A nanobody against the gamma subunit of 2-oxoglutarate ferredoxin oxidoreductase

The binder covered a surface where the end of a helix turns into a loop, with a second helix and further loops alongside. This patch, a mixture of leucines and charged side chains, belongs to the gamma subunit of 2-oxoglutarate ferredoxin oxidoreductase from Atopobiaceae; the sequence used may be just one domain. All structures and binding outcomes described here were computed, not measured.

Target sequence: MAMPTDTSMKTNEMLCVLSGFGGQGVLFAGKVMANAGLLDGRNVSWMPSYGPEMRGGTANCNVSLSDEAIGSPFITKPTALIALNQPSVEKFGPTLVEGGIAIIDTTLAMNADAVELPAGVRRFSFKATQLAEDKGLKGLANIVCLGKLWAETQFADLDVLEAALRKCVPPKHANLLEPNLKALHMGIEL

Starting nanobody (VHH): QVQLVESGGGLVQAGGSLRLSCAASGSVFDVLLMGWYRQAPGKQRELVAAIRSGGSLRYADSVKGRFTISRDNAKNTVYLQMNSLKPGDTAVYYCNLKLLRGVDQEQYWGQGTQVTVSS

A model of the two together, with the target as the first chain:
Amino acid sequence: MAMPTDTSMKTNEMLCVLSGFGGQGVLFAGKVMANAGLLDGRNVSWMPSYGPEMRGGTANCNVSLSDEAIGSPFITKPTALIALNQPSVEKFGPTLVEGGIAIIDTTLAMNADAVELPAGVRRFSFKATQLAEDKGLKGLANIVCLGKLWAETQFADLDVLEAALRKCVPPKHANLLEPNLKALHMGIEL
Amino acid sequence: QVQLVESGGGLVQAGGSLRLSCAASGSVFDVLLMGWYRQAPGKQRELVAAIRSGGSLRYADSVKGRFTISRDNAKNTVYLQMNSLKPGDTAVYYCNLKLLRGVDQEQYWGQGTQVTVSS
């Protein structure tokens, strides 16, 4: 019989801040990420927030995945940032750990390159909103960015991430599953 | 109800080997992860090695290349082969089992088995 494949995850701990316009897209992407961690047997914390809002109706979500106990749901030094607008890059970009990762949708973060990030941060900037619209996937830039984050960090097994996405799409909106999967894979291939 | 029974700990000289076993019994279904954690006096419990339901493996950096985790699915048993042991590996080793119950995780811990590595 075939033994299970030894597939080591690249990331030991994921402390991700997701931030952008409107709460629904950011919170949904964070929910998918949190559920992927749960199904992957990780310890998980998911804290959506509309607390101190940045101007323009910005919302954020803190997602922690770890093989160790999570002491606080509050992320002050994230290892990863998904930013869907300029205020998000400005607020959270400088808080990244050295050597962290930033996934930035430059469609609405047009001056993101001017924001200084900590040493060694791997910056991935692309027009996720425009790319999604060009492929008939309007509103799914959040999932494109999540796919890119997965490609660079492999924070869960891919089949587990896809299962999490299926779990998070409500049954009454089942027609949205295939567009979300397409957006996820678009991001993975960037 | 789920019970975990560890065995195989003990005293060994540096450079030696031990093999830990953990047998899970009871309502063991929808397994997400079986693995080993360790805790030295005055320190936090830390992951040593885990095998997930899909077969992917995770090792702490400090043990990678020296320890090997494996699983016997028919017996719901996980093993930890520990080679090239160092005094810093001295700890109580705990078996951990995580199960999916509805939409939540449930996790279970063994009582622990002492591993002592003398210089």
């Amino acid at each position: 019989m075939a033994m299970p494949t030894d597939t080591s995850m690249k990331t030991n701990e994921m402390l991700c801040v997701l931030s952008g316009f409107g709460g629904q897209g950011v919170l949904f992407a964070g929910k998918v990420m949190a559920n992927a961690g749960l199904l992957d047997g990780r310890n998980v914390s998911w804290m959506p927030s509309y607390g101190p809002e940045m101007r323009g109706g910005t919302a954020n979500c803190n997602v922690s995945l770890s093989d160790e106990a999570i002491g606080s749901p509050f992320i002050t030094k994230p290892t990863a940032l998904i930013a869907l607008n300029q205020p998000s890059v400005e607020k959270f970009g400088p808080t990244l750990v050295e050597g962290g990762i930033a996934i930035i949708d430059t469609t609405l973060a047009m001056n993101a390159d001017a924001v200084e990030l900590p040493a060694g941060v791997r910056r991935f900037s692309f027009k996720a909103t425009q790319l999604a619209e060009d492929k008939g996937l309007k509103g799914l830039a959040n999932i494109v960015c999540l796919g890119k984050l997965w490609a660079e960090t492999q924070f869960a097994d891919l089949d587990v991430l896809e299962a999490a996405l299926r779990k998070c799409v409500p049954p009454k909106h089942a027609n949205l599953l295939e567009p979300n999967l397409k957006a996820l894979h678009m991001g993975i291939e960037l | 109800q789920v019970q975990l029974v560890e065995s195989g700990g003990g005293l060994v000289q540096a450079g030696g080997s031990l093999r830990l076993s953990c047998a899970a019994s009871g309502s063991v279904f929808d397994v997400l992860l079986m693995g080993w954690y360790r805790q030295a006096p005055g320190k936090q419990r830390e992951l040593v090695a885990a095998i997930r339901s899909g077969g992917s493996l995770r090792y702490a950096d400090s043990v990678k290349g020296r320890f090997t985790i494996s699983r016997d699915n028919a017996k719901n048993t996980v093993y930890l082969q520990m080679n090239s042991l160092k005094p810093g590996d001295t700890a109580v080793y705990y078996c951990n089992l995580k199960l999916l119950r509805g939409v939540d995780q449930e996790q279970y811990w063994g009582q622990g088995t002492q591993v002592t590595v003398s210089s």

Residues are numbered sequentially along each chain, not by an antibody scheme. In the starting model, the nanobody's three CDR loops and part of its framework met the target, mainly from Leu38 to Arg42 and at Asp67, Glu68 and Asp157. Each variant was built on the running best and compared with it.

1. V28I, in CDR1, was predicted to be tolerated, leaving binding about the same. Neither valine nor the slightly larger isoleucine made a lasting contact with the target, so the extra carbon presumably had nothing to engage. The starting design remained the running best.

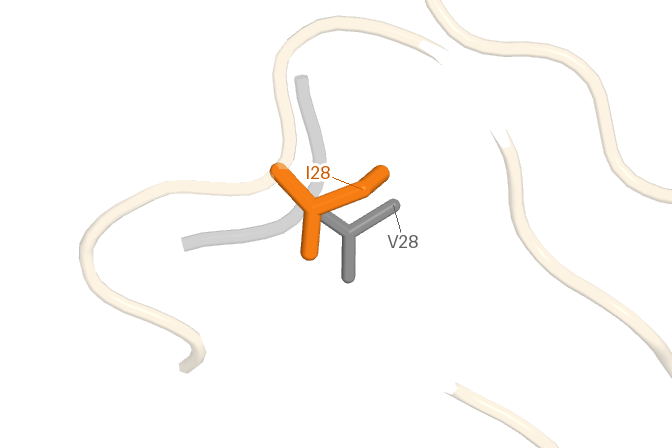
V28I, with no target residue near enough to draw; close-ups show the old side chain in gray, the new one in orange and target residues in blue. Each close-up shows one of several predicted models, with close polar atoms joined by dashes; the text follows the consensus of the predictions, so the two can differ.

2. L32S, also in CDR1, was predicted to be severely damaging. The binder's Leu32 had rested against the target's Leu39, a hydrophobic pairing that a small, polar serine could hardly reproduce. The variant could not be placed reliably on the target, which suggested that leucine's fit here mattered.

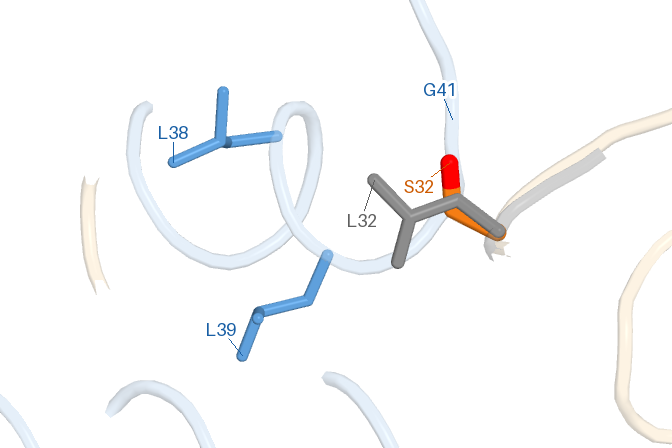
L32S laid onto the earlier pose, with target Leu38, Leu39 and Gly41.

3. The CDR2 mutation R52H gave a far poorer predicted binder. Arg52 had lain along the target's Asp40, forming a salt bridge with its side chain and a hydrogen bond to its backbone, despite the like charge of target Arg42 nearby. With histidine, the binding geometry became uncertain. Being shorter and mostly uncharged, it probably could not take over the salt bridge.

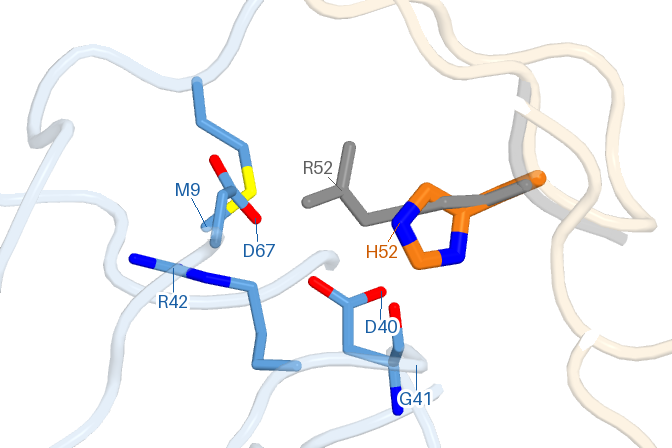
R52H laid onto the earlier pose, with target Asp40, Gly41, Arg42 and Asp67.

4. For R58Y, at the edge of CDR2, the predicted effect was strongly negative. Arg58 had formed a salt bridge with Asp67 in a target loop. Tyrosine can donate a hydrogen bond but brings no positive charge, a likely reason why no dependable model of the complex emerged.

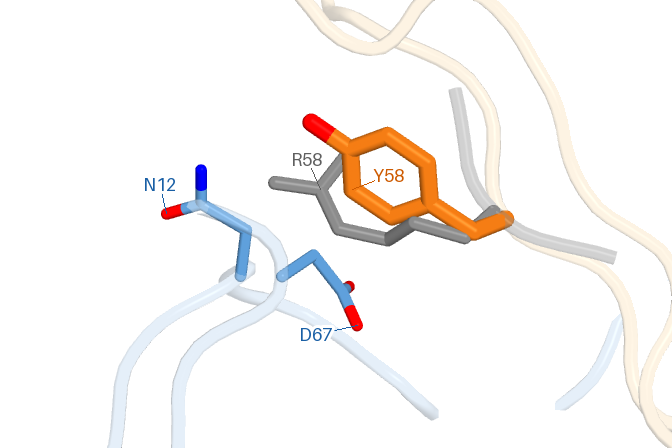
R58Y beside target Asn12 and Asp67.

5. R52D was predicted to impair binding greatly. It put a short, negative side chain where the binder's arginine had paired with the target's Asp40, presumably turning attraction into repulsion. The position of this variant on the target was unresolved.

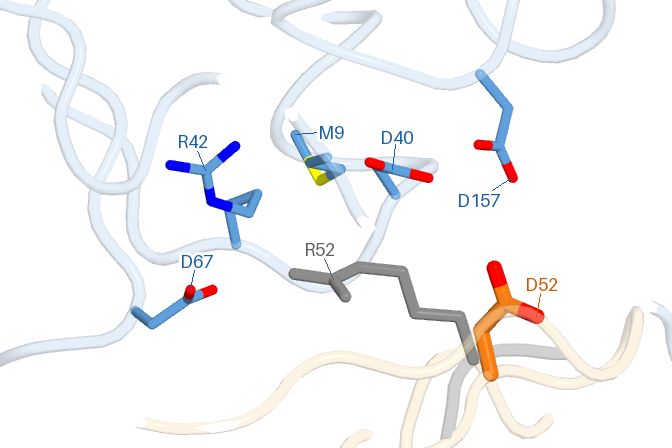
R52D laid onto the earlier pose, with target Asp40, Arg42, Asp67 and Asp157.

6. With L32M, the nanobody was predicted to bind much worse. Methionine is hydrophobic and similar in size to leucine, yet no trustworthy arrangement replaced the one in which Leu32 touched the target's Leu39. Hydrophobicity alone was apparently insufficient, and leucine's branched shape may have been needed too.

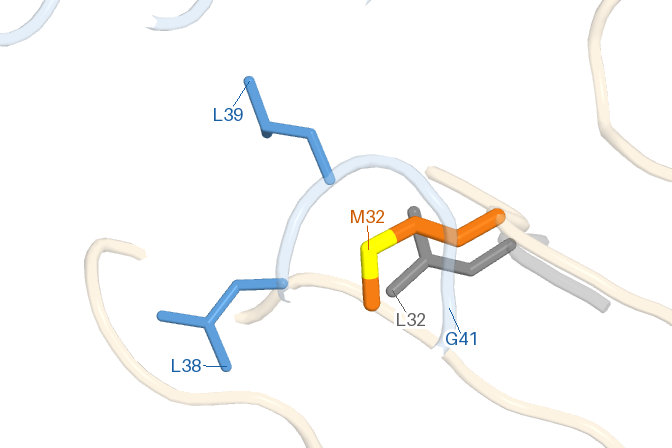
L32M near target Leu38, Leu39 and Gly41.

7. R58G was predicted to be damaging, though less so than tyrosine at this position. Removing the side chain removed the means of pairing with the target's Asp67, and the docking was again uncertain. Lost charge could account for both results, but the contacts did not explain why glycine cost less.

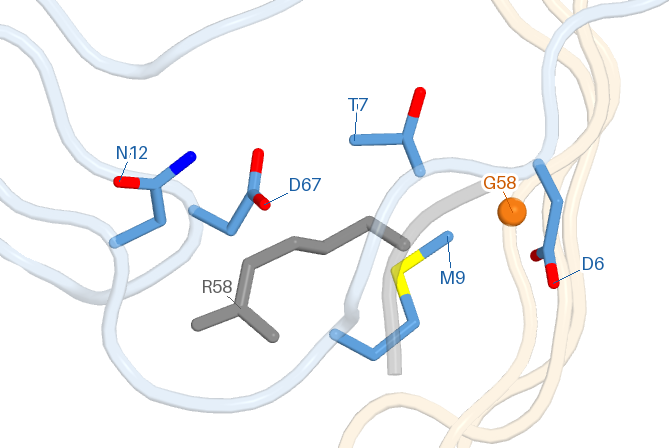
R58G with target Thr7, Met9, Asn12 and Asp67.

8. L32N produced a much poorer predicted binder. Asparagine branches at the same carbon as leucine, but offers a polar amide to the target's nonpolar Leu39. The variant had no well-defined placement, suggesting that a similar outline without the hydrophobic surface was also insufficient. The starting design was still the running best.

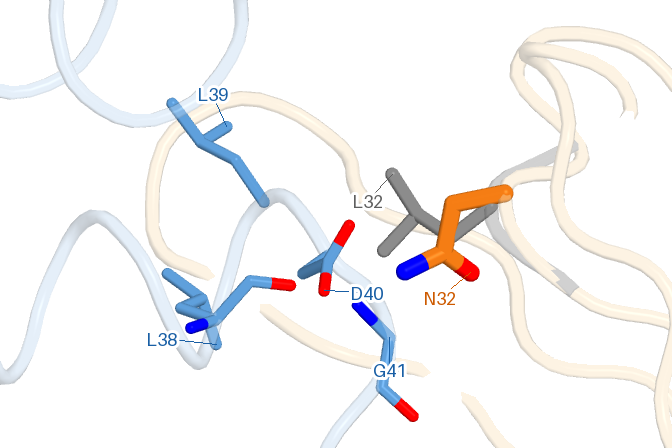
L32N laid onto the earlier pose, with target Leu38, Leu39, Asp40 and Gly41.

9. V103D, in CDR3, was predicted to be advantageous. Both the old valine and the new aspartate only grazed the target's Leu38 and Lys167, while elsewhere the binder's Lys64 gained a salt bridge with target Asp6. A negative charge near Lys167 may have helped, although the local contacts were too faint to establish that. This variant became the running best.

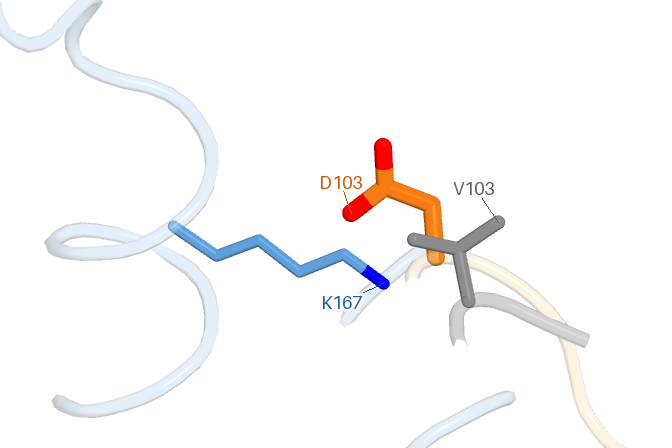
V103D near target Lys167.

10. L32Y was predicted to impair binding severely. It exchanged the CDR1 leucine that met the target's Leu39 for a large aromatic side chain, and the resulting complex could not be modelled with confidence. The ring may have been too bulky for the space that leucine filled.

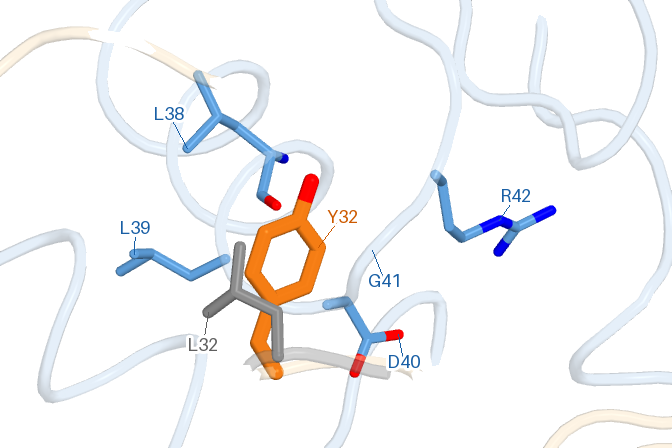
L32Y laid onto the earlier pose, with target residues Leu38 to Arg42.

11. The CDR2 double mutation R52K/G54R was predicted to improve binding. Lys52 kept arginine's close contact and salt bridge with the target's Asp40, added a salt bridge to Asp157, and no longer showed the close approach to the like-charged Arg42. Gly54 had made no persistent contact, whereas Arg54 lay against target Asp159 and paired with its charge. Two long, positive side chains plausibly suited this cluster of aspartates, but neither mutation was tested alone, so the credit could not be divided. Both were carried forward with V103D.

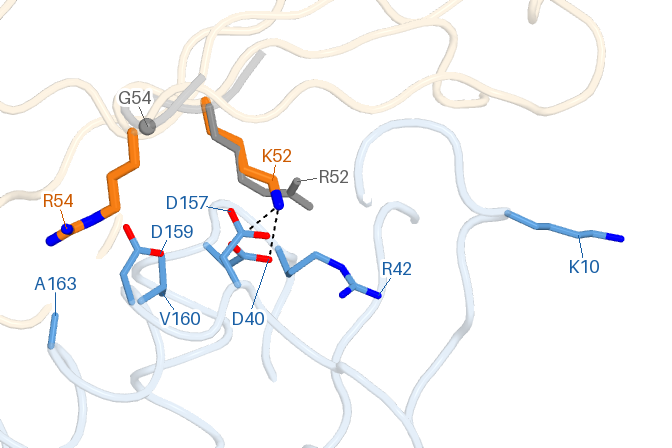
R52K/G54R with target Asp40, Arg42, Asp157 and Asp159.

12. The predicted effect of L32D was strongly negative. A charged carboxylate replaced the leucine that had met the target's Leu39, and no reliable binding mode was found. Burying a charge against a hydrocarbon side chain is costly, which probably added to the loss of leucine's fit.

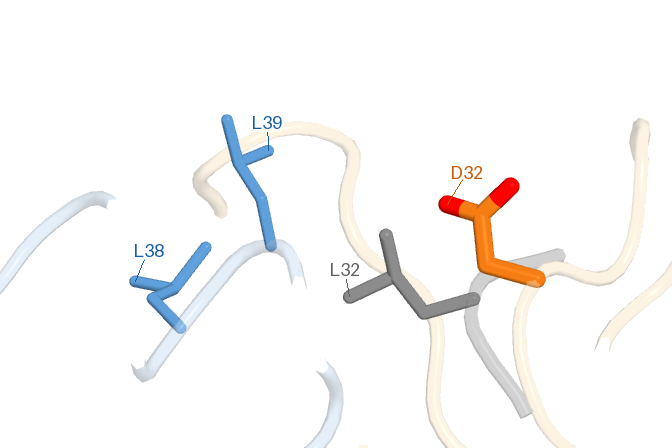
L32D laid onto the earlier pose, with target Leu38 and Leu39.

13. K52F was predicted to bind far worse than the running best. Phenylalanine still touched the target's Asp40, but lysine's salt bridges to Asp40 and Asp157 were gone, and the nanobody settled in a different position. Its Arg54 now bonded to Asp40 and the backbone of Leu39, and its Leu100 met Leu38. However, the binder's Leu33 lost contact with target Gly41, and framework residues Tyr37 and Leu47 let go of Asp67. Touching Asp40 without a positive charge was apparently not enough to hold the interface in register.

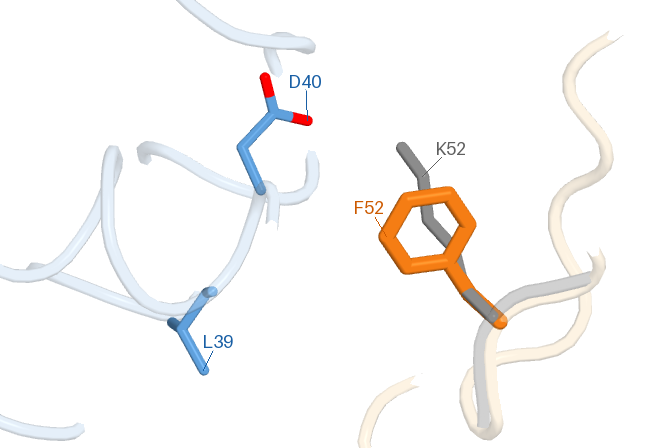
K52F with target Leu39 and Asp40, the old binder laid onto the new pose.

14. Q105N, in CDR3, was a poorer predicted binder. Gln105 had hydrogen-bonded to the target backbone at Leu38 and Arg42. Asparagine carries the same amide on a chain one carbon shorter, and it merely leaned against Leu38, as the binder's Leu100 now did too. The amide probably could no longer reach its backbone partners, and the added packing did not compensate.

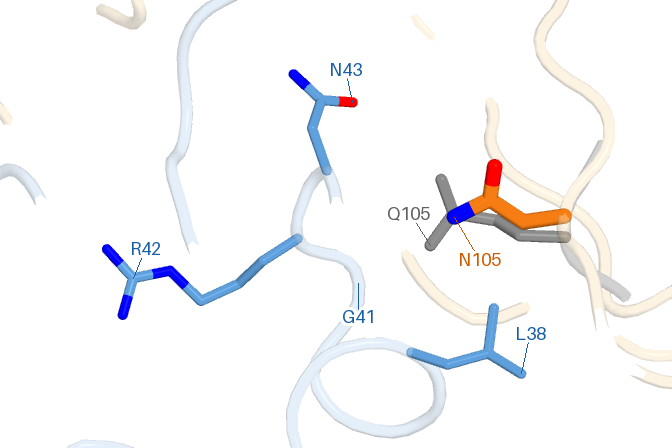
Q105N with target Leu38, Gly41, Arg42 and Asn43.

15. R58I was predicted to be highly damaging. In the running best, Arg58 had lain against the target's Arg42 and Asp67, accepting the like charge of the first while forming a salt bridge with the second. Isoleucine only brushed Asp67. As with tyrosine and glycine, losing the charge pair was the likely cause, and relief from Arg42 did not make up for it.

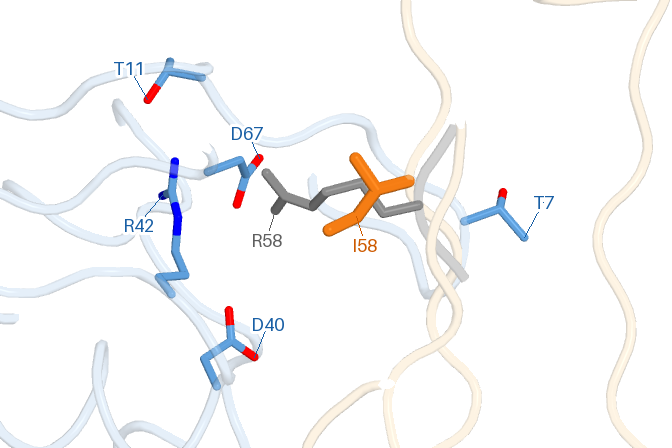
R58I with target Asp40, Arg42 and Asp67.

16. With S53G, in CDR2, the nanobody was predicted to bind better. Neither serine nor glycine held a contact with the target, although the binder moved on the surface. Glycine permits more backbone conformations and may have helped the flanking Lys52 and Arg54 settle, but no direct contact explained the gain. The mutation was kept.

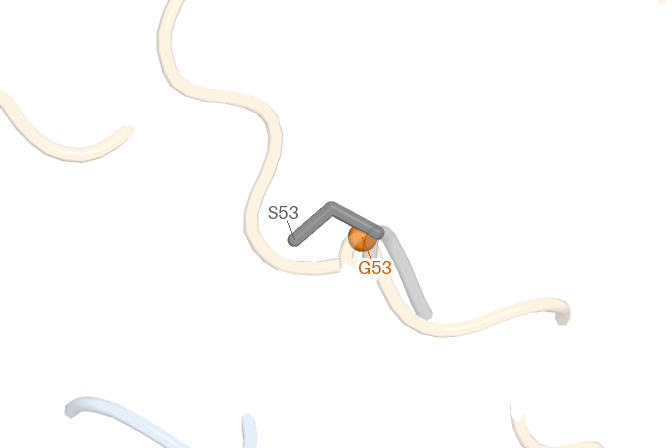
S53G, with no target residue close enough to draw.

The best design overall carried R52K/S53G/G54R/V103D. It was predicted to bind far better than the starting nanobody, with moderate confidence in the modelled interface.

Final sequence: QVQLVESGGGLVQAGGSLRLSCAASGSVFDVLLMGWYRQAPGKQRELVAAIKGRGSLRYADSVKGRFTISRDNAKNTVYLQMNSLKPGDTAVYYCNLKLLRGDDQEQYWGQGTQVTVSS

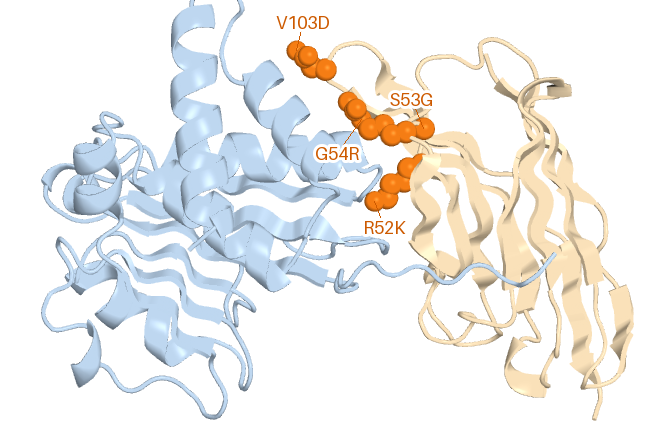
The final complex, with the target in pale blue, the binder in pale orange and the side chains that differ from the start as orange spheres.

Against this target, the predictions favored long, positive side chains from CDR2 facing the aspartates. In the final model, the binder's Lys52 paired with Asp40 and Asp157, Arg54 with Asp159, and Arg58 with Asp40 and Asp67. Neutral or acidic replacements at 52, and neutral ones at 58, were disfavored. Glycine was preferred to serine at 53, and in CDR3 aspartate was preferred to valine at 103, where it ultimately formed a salt bridge with the target's Lys167.

The target's Leu39 called for leucine at binder position 32, where smaller, polar, charged, aromatic and even unbranched hydrophobic substitutes all fared much worse. The backbone at target Leu38 and Arg42 favored the full reach of glutamine at binder position 105. The binder's Leu33, Tyr37, Leu47, Ser56, Lys98, Leu100 and Gln107 also made contacts, but were never varied. Overall, the predictions favored matching the target's charges while avoiding any change to Leu32, any shortening of Gln105, and any loss of positive charge at 52 or 58.